# Mutating a helical minibinder against a DUF3060 protein

The starting design was a 64-residue minibinder with three helices, two of which lay across the strands and loops of its target, a DUF3060 domain-containing protein from the Telluria group.

Target sequence: MNSTSHKFAVAAAAMIMMTSAYARQDDAVGEVEMTDKVISISGSGHQRTVACDGRKLELAGTDNVITATGVCSAVEILGVKNTVSVEVKPKGKLEVTGADHTVTWKSEGKITQSVAGVGHKITRVK

Starting binder: MNEQILALYILFQEMKKKNDKSQHKKVRKLFRVVKKIFKEKKEDEESIKMLDELEKEFDEYVKN

Co-folded model of the target and the binder:
């Protein structure tokens, strides 16, 4: 005989949580757009896992944390204090521009790296 | 000092020293992204003015 009371309480909590979610959407700024060729993430405060699966990953902004699964054909990281984990295809390109990015990358072959700015930590992993 | 403005300043100085026209599109894109972030995070007026002044200097450099 307890199920009716619990269902009403749960419904009220869900409505309050939805209101809070609307208020918080202003903290994340920018857009995430995906086409068949490009994953484009711009803005600040994104924390996302995306599947590259042969696409180019373009990140432009600040304080983003991005984990890319699958193999990216190319990666461009532009901005400040982005943290990125990626796999780049052999003969692909990794471009890092800005300040204080942390990039962990892997590849089954040689890639082309282009680095501009200061304070980056770019580490190849197995 | 605002870290995004400092990063743009450093990139701009590096671009000028290397005379690398391929970088000016990336730096312009970063200005646009940072301006949008400042607006949405309601950064103070002094920071917005510093960013605008730096962008004006950048725009005049790439025009010449």
């Amino acid at each position: 005989m307890n199920s009716t009371s619990h269902k009403f309480a749960v419904a009220a909590a869900a409505m309050i949580m939805m209101t809070s979610a609307y208020a918080r959407q202003d903290d994340a700024v920018g857009e995430v757009e995906m086409t068949d060729k490009v994953i484009s993430i711009s803005g600040s405060g994104h924390q996302r896992t995306v599947a590259c699966d042969g696409r180019k990953l373009e990140l432009a902004g600040t304080d983003n944390v991005i984990t890319a699964t699958g193999v990216c054909s190319a990666v461009e990281i532009l901005g400040v204090k982005n943290t990125v984990s990626v796999e780049v295809k052999p003969k692909g390109k990794l471009e890092v521009t800005g300040a204080d990015h942390t990039v962990t990358w892997k590849s089954e072959g040689k890639i082309t790296q282009s680095v501009a700015g200061v304070g980056h930590k770019i580490t190849r992993v197995k | 000092m605002n870290e995004q403005i400092l990063a743009l300043y450093i990139l701009f100085q590096e671009m000028k020293k290397k005379n690398d026209k391929s970088q000016h599109k990336k730096v312009r894109k970063l200005f646009r992204v940072v301006k949008k972030i400042f607006k949405e995070k309601k950064e103070d007026e002094e920071s917005i003015k510093m960013l605008d002044e730096l962008e004006k200097e950048f725009d005049e450099y790439v025009k010449n």

Residues below belong to the binder unless marked as the target's. On helix 1, Leu11 rested against target Thr97, Gly98 and Ala116, flanked by contacts from Glu3, Gln4, Ile10 and Glu14. Helix 2 laid Leu30, Val33 and Ile37 on a surface rich in small residues, while Lys26 paired with target Glu95. All structures and mutation effects were inferred from computational predictions, not measured.

Each trial altered the template, meaning the best design up to that point.

## Trial 1: Lys26→Leu + Lys36→Ser + Lys41→Met

Lys26 formed a salt bridge with target Glu95, Lys41 hydrogen-bonded to target Ser44, and Lys36 had no stable partner. Replacing all three was predicted to diminish binding greatly. Leu26 lay against target Glu76 and Leu78, Ser36 grazed target Val29, Met41 made no lasting contact, and Leu11 lost target Ala116. Removing positive charge beside the target's glutamates was a likely cost.

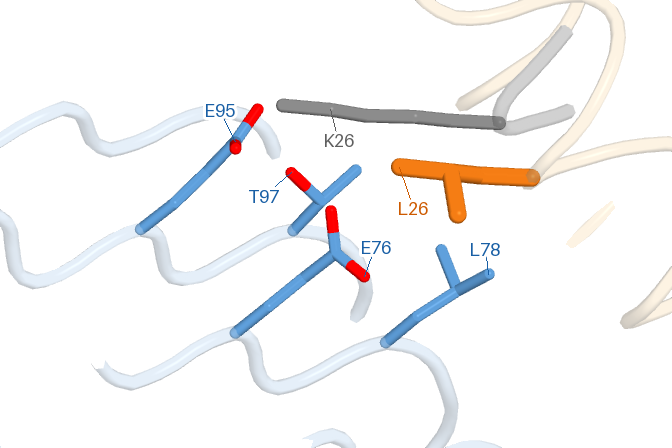
Lys26→Leu, with the old side chain in gray, the new one in orange, and target Glu76, Leu78, Glu95 and Thr97 in blue. Here and below, any dashes link polar atoms that lie close in one sampled model; some don't hold up in repeat predictions, and the text doesn't count them.

## Trial 2: Glu3→Ile + Gln4→Phe + Glu14→Met

Glu3 paired with target Lys81, Gln4 touched target Thr62, and Glu14 hydrogen-bonded to the backbone of target Gly117. Making them hydrophobic was predicted to be very harmful. The binder could no longer be placed reliably, leaving no contacts to show which mutation mattered.

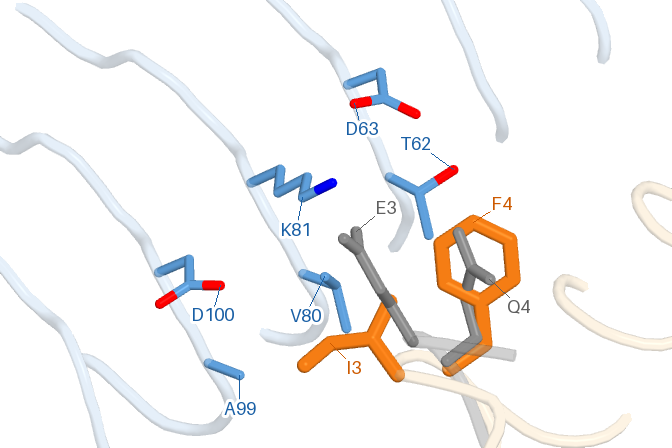
Gln4→Phe and Glu3→Ile near target Thr62, Val80 and Lys81.

## Trial 3: Glu3→Asp + Ala7→Ile + Leu11→Ile

Ala7, which brushed target Val80 and Ala99, was enlarged, while the salt-bridging Glu3 was shortened and the well-packed Leu11 reshaped. Predicted binding fell sharply. In a shifted pose, Asp3 only grazed target Lys81, Ile7 met target Val80, and Ile11 touched target Gly98 and Ala99. Ile10 lost target Val118, and Lys41 its hydrogen bond. Isoleucine branches close to the backbone, and bulk there may have displaced helix 1.

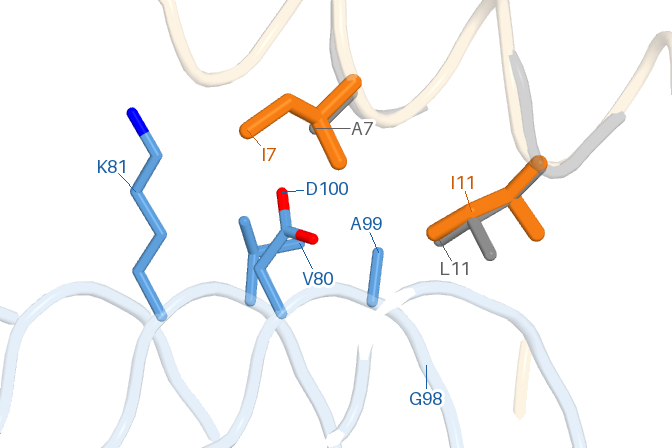
Leu11→Ile and Ala7→Ile near target Val80, Gly98 and Ala99, with the old binder laid onto the new pose.

## Trial 4: Leu11→His + Lys26→Tyr + Ile37→Gln

Ile37 covered target Gly43 and Ser44, Leu11 sat over target Gly98, and Lys26 reached target Glu95. This combination was predicted to be strongly harmful, and no dependable pose emerged. Polar groups are costly to bury without hydrogen-bond partners, which may have counted against His11 and Gln37; tyrosine also lacked the lysine's charge.

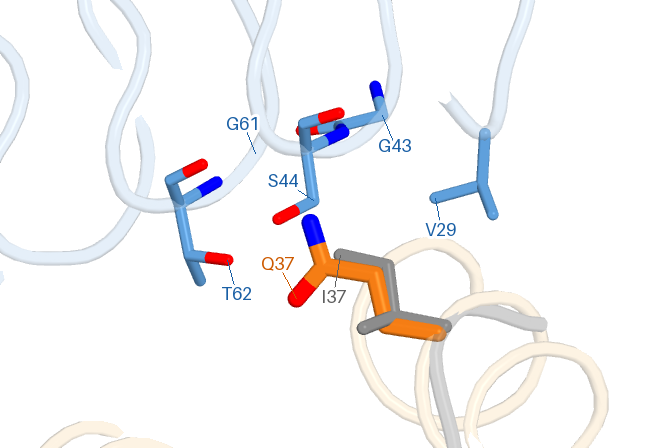
Ile37→Gln near target Gly43 and Ser44, with the variant laid onto the template's pose.

## Trial 5: Glu3→Ile + Glu14→Lys + Leu30→Phe

Leu30, nestled against target Leu78 and Gly79, was mutated along with the glutamates that engaged target Lys81 and Gly117. The changes were predicted to diminish binding severely. The binder's position became uncertain, so crowding by the rigid phenylalanine ring was only one possible cause.

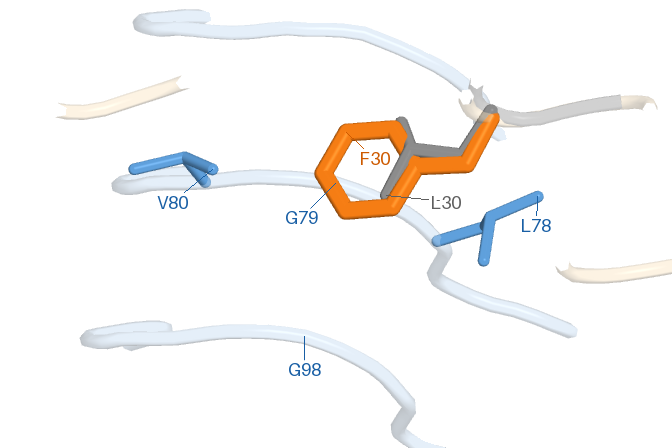
Leu30→Phe near target Leu78 and Gly79, with the variant laid onto the template's pose.

## Trial 6: Lys26→Glu + Lys41→Ile

These lysines had made polar contacts with target Glu95 and Ser44, respectively. Their replacement was predicted to do substantial harm, and the complex had no trustworthy arrangement. Glu26 would have faced target Glu76 and Glu95, making charge repulsion plausible, although its effect was not separated from that of Ile41.

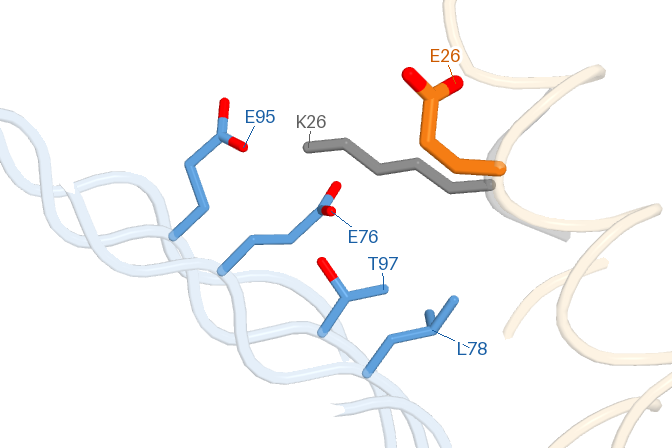
Lys26→Glu near target Glu76 and Glu95, with the variant laid onto the template's pose.

## Trial 7: Glu3→Tyr + Leu11→Gln + Leu30→Phe

Leu11 and Leu30 lay over target Gly98 and Gly79, and Glu3 beside target Lys81. A large loss of binding was predicted on mutating them, with no clear docking position. Glycine leaves the backbone open to close packing, and the two leucines probably fitted these shallow spots better than an amide and a ring.

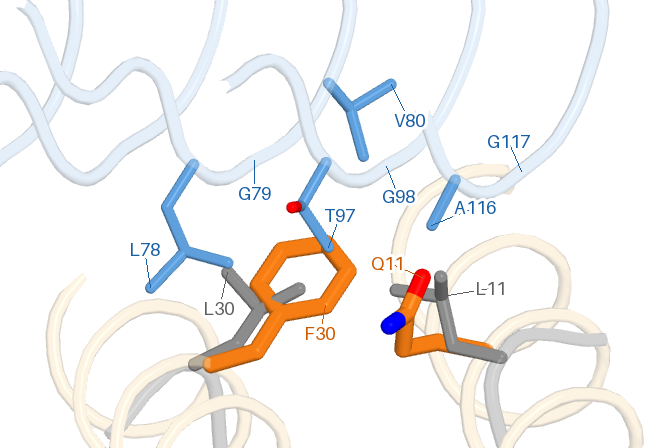
Leu11→Gln and Leu30→Phe near target Gly79 and Gly98, with the variant laid onto the template's pose.

## Trial 8: His24→Glu + Asp59→Glu

Neither His24 on helix 2 nor Asp59 on helix 3 touched the target consistently. The pair of mutations was predicted to be helpful, and the variant became the template. Both glutamates stayed off the interface, yet Lys29 gained a salt bridge to target Glu58, Lys36 another to target Glu31, and Glu40 a hydrogen bond to the backbone of target Gly30. Glu14 lost its backbone bond. The effect seemed indirect, perhaps reflecting glutamate's preference for helices.

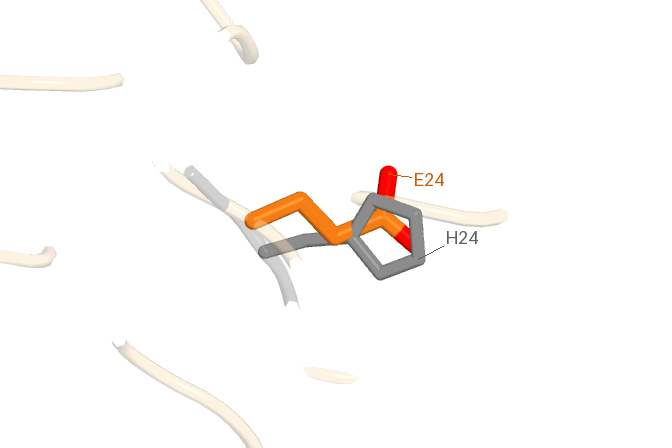
His24→Glu, with no target residue close enough to draw.

## Trial 9: Gln4→Arg + Ala7→Tyr + Leu11→Asn

On the new template, Gln4 met target Thr62, Ala7 skimmed target Val80 and Ala99, and Leu11 kept its original patch. Changing all three was predicted to be highly harmful. No reliable pose remained; tyrosine may have been too large, or asparagine too short and polar.

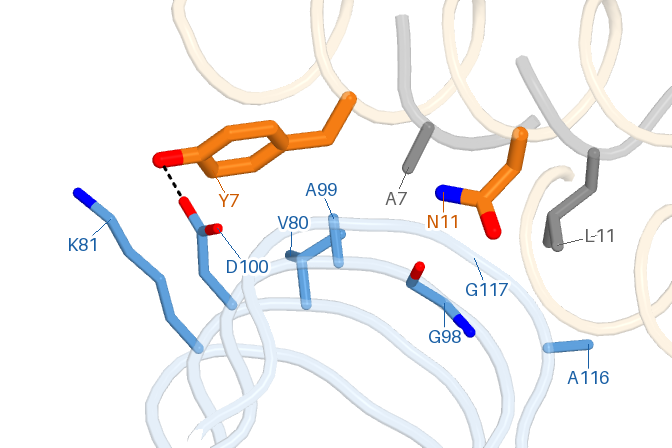
Leu11→Asn and Ala7→Tyr near target Val80, Gly98, Ala99 and Ala116.

## Trial 10: Glu3→Pro + Gln23→Leu + Ile48→Val

Glu3 still paired with target Lys81, Gln23 lightly touched target Thr97, Ser114 and Ala116, and Ile48 on helix 3 had no regular target contact. These mutations were predicted to boost binding and were carried forward.

Pro3 merely brushed target Val80 and Lys81, so the old salt bridge was dispensable here. Leu23 grazed target Thr97 and Ala116, and Val48 remained off the interface. Glu14 regained its backbone bond and met target Ala116, while Lys26 added a salt bridge to target Glu76. Lys29 lost bridges to target Glu58 and Glu76, and Lys41 its bond to target Ser44. Proline is often tolerated at a helix's start, and better seating around Glu14 and Lys26 may have outweighed the losses, but no single mutation could be credited.

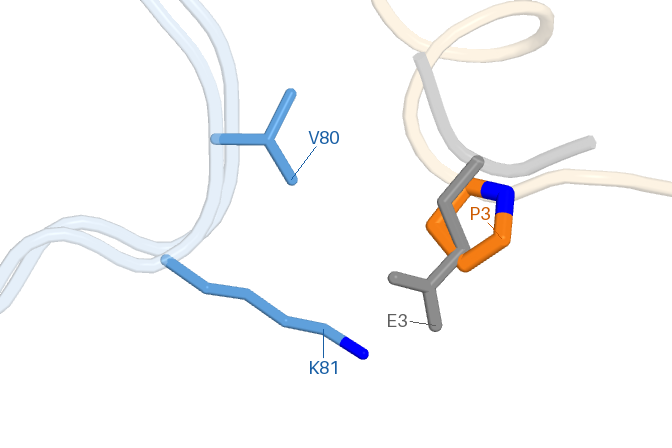
Glu3→Pro near target Val80 and Lys81.

## Trial 11: Pro3→Val + Lys29→Val + Ile37→Leu

Pro3 sat at the interface's edge, Lys29 leaned on target Leu78, and Ile37 covered target Gly43 and Ser44. The variant was predicted to bind far more weakly. Both valines kept their predecessors' contacts, but the pose moved and Leu37 retained only target Ser44. Isoleucine's shape may have mattered, as may the charge of Lys29.

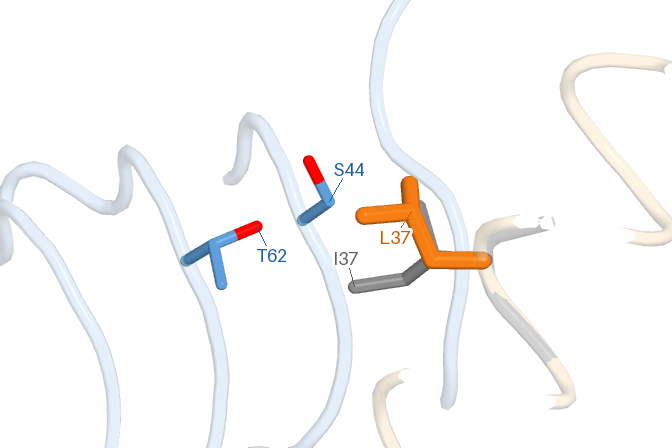
Ile37→Leu near target Ser44 and Thr62, with the old binder laid onto the new pose.

## Trial 12: Lys26→Arg + Ile37→Trp + Glu40→Val

Lys26 now bridged target Glu76 and Glu95 and touched target Thr97; farther along, Ile37 lay on target Gly43 and Ser44, and Glu40 on target Val29. The set was predicted to be very harmful, despite several added contacts.

Arg26 kept target Glu95 and hydrogen-bonded to target Thr97 and Ser114, while target Glu76 paired with Lys29 instead. Val33 reached target Gly61 and Val40 kept target Val29, but Trp37 lost target Gly43. The original fit at positions 26 and 37 was possibly worth more than the additions.

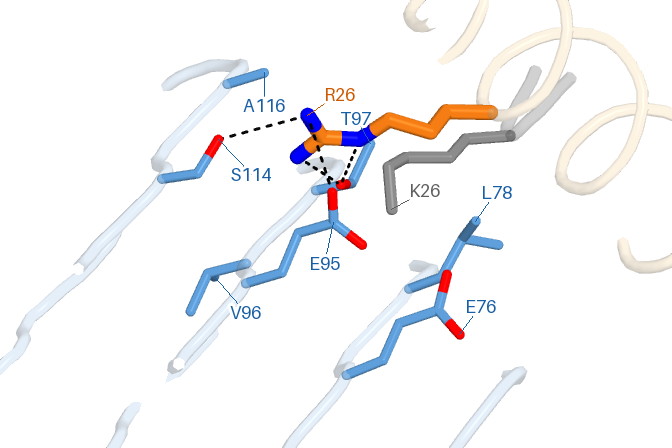
Lys26→Arg near target Glu76, Glu95, Thr97 and Ser114.

## Trial 13: Gln4→Ser + Ile37→Tyr

Gln4, against target Thr62, was shortened, and Ile37, over target Gly43 and Ser44, was enlarged. Together they were predicted to diminish binding markedly. Ser4 only skimmed target Val80. Tyr37 touched target Ser44 and Thr62 and hydrogen-bonded to target Asp63, but left target Gly43. The binder shifted, with Val33 gaining target Gly61 and Glu14 losing target Ala116 and Gly117. Accommodating the ring may have unseated the other end of the interface.

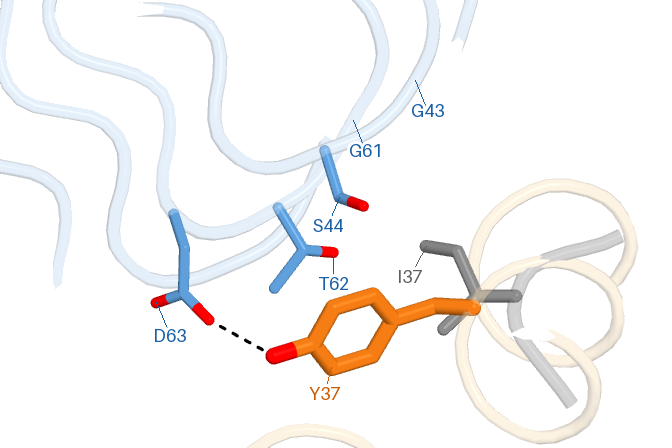
Ile37→Tyr near target Gly43, Ser44, Thr62 and Asp63.

## Trial 14: Leu11→Val + Val33→Glu + Ile37→Ala

Val33 rested on target Ala60 and formed part of the hydrophobic face with Leu11 and Ile37. Predicted binding dropped steeply when all three changed, and the binder found no convincing placement. Shortening two side chains and putting a charge at the third probably undermined the packing.

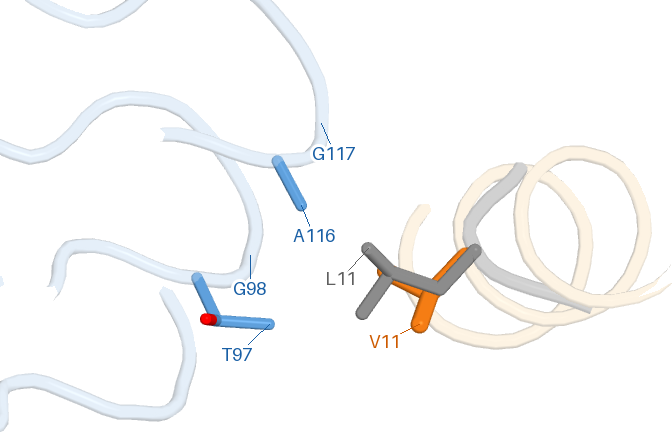
Leu11→Val near target Thr97, Gly98 and Ala116, with the variant laid onto the template's pose.

## Trial 15: Gln4→Lys + Leu30→Ser + Glu40→Ile

Gln4 contacted target Thr62, Leu30 target Leu78 and Gly79, and Glu40 target Val29. These substitutions were predicted to be severely harmful. The pose was too uncertain to interpret, though serine was unlikely to fill the space left by leucine.

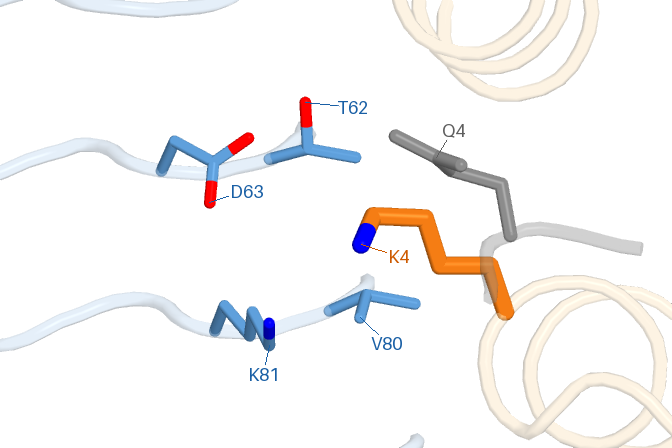
Gln4→Lys near target Thr62, Asp63, Val80 and Lys81.

## Trial 16: Leu6→Ala + Ser22→Lys + Met50→Gln

Leu6, Ser22 and Met50, one on each helix, had no persistent contact with the target. Mutating them was predicted to be helpful, and all three changes were kept. Their replacements also stayed off the interface, so the contacts did not explain the gain.

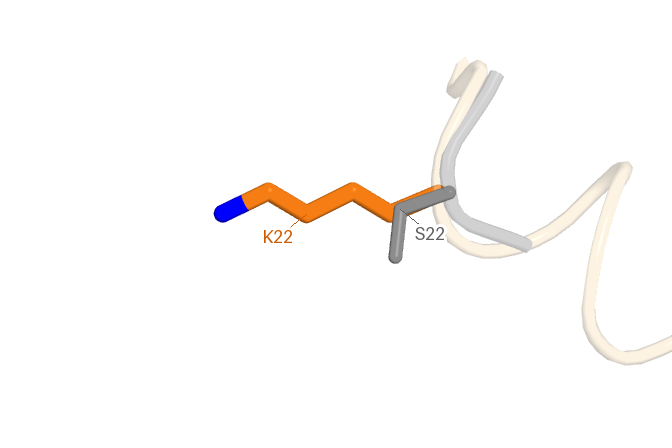
Ser22→Lys, with no target residue close enough to draw.

## The final design

The best design came from trial 16 and carried Glu3→Pro + Leu6→Ala + Ser22→Lys + Gln23→Leu + His24→Glu + Ile48→Val + Met50→Gln + Asp59→Glu. It had a confidently modelled interface and was predicted to bind far better than the starting design.

Final binder: MNPQIAALYILFQEMKKKNDKKLEKKVRKLFRVVKKIFKEKKEDEESVKQLDELEKEFEEYVKN

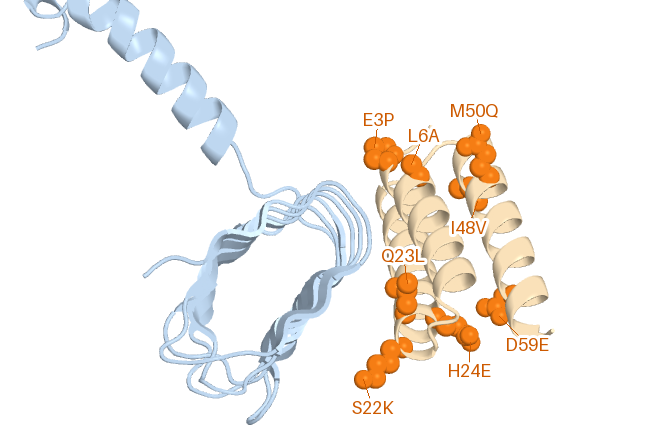
The final complex, with the target in pale blue, the binder in pale orange, and side chains that differ from the start as orange spheres.

## What this target wants from a binder

The predictions favored closely fitted aliphatic side chains: Leu11 on target Thr97, Gly98 and Ala116; Leu30 on target Leu78 and Gly79; Val33 on target Ala60; and Ile37 on target Gly43 and Ser44. Ile10 and Leu23 extended this face to target Val118 and Ala116, respectively.

They also favored lysines opposite the target's acidic strands. In the final model, Lys26 paired with target Glu76 and Glu95, Lys29 with target Glu76, and Lys36 with target Glu31. Polar side chains completed the interface, with hydrogen bonds from Gln4 to target Thr62, Glu14 to the backbone of target Gly117, and Lys41 to target Ser44, while Glu40 rested on target Val29.

The predictions argued against replacing Lys26, or changing the size, branching or polarity of Leu11, Leu30 and Ile37, though every such mutation was tested alongside others. They favored preserving that central face and varying peripheral or noncontacting positions.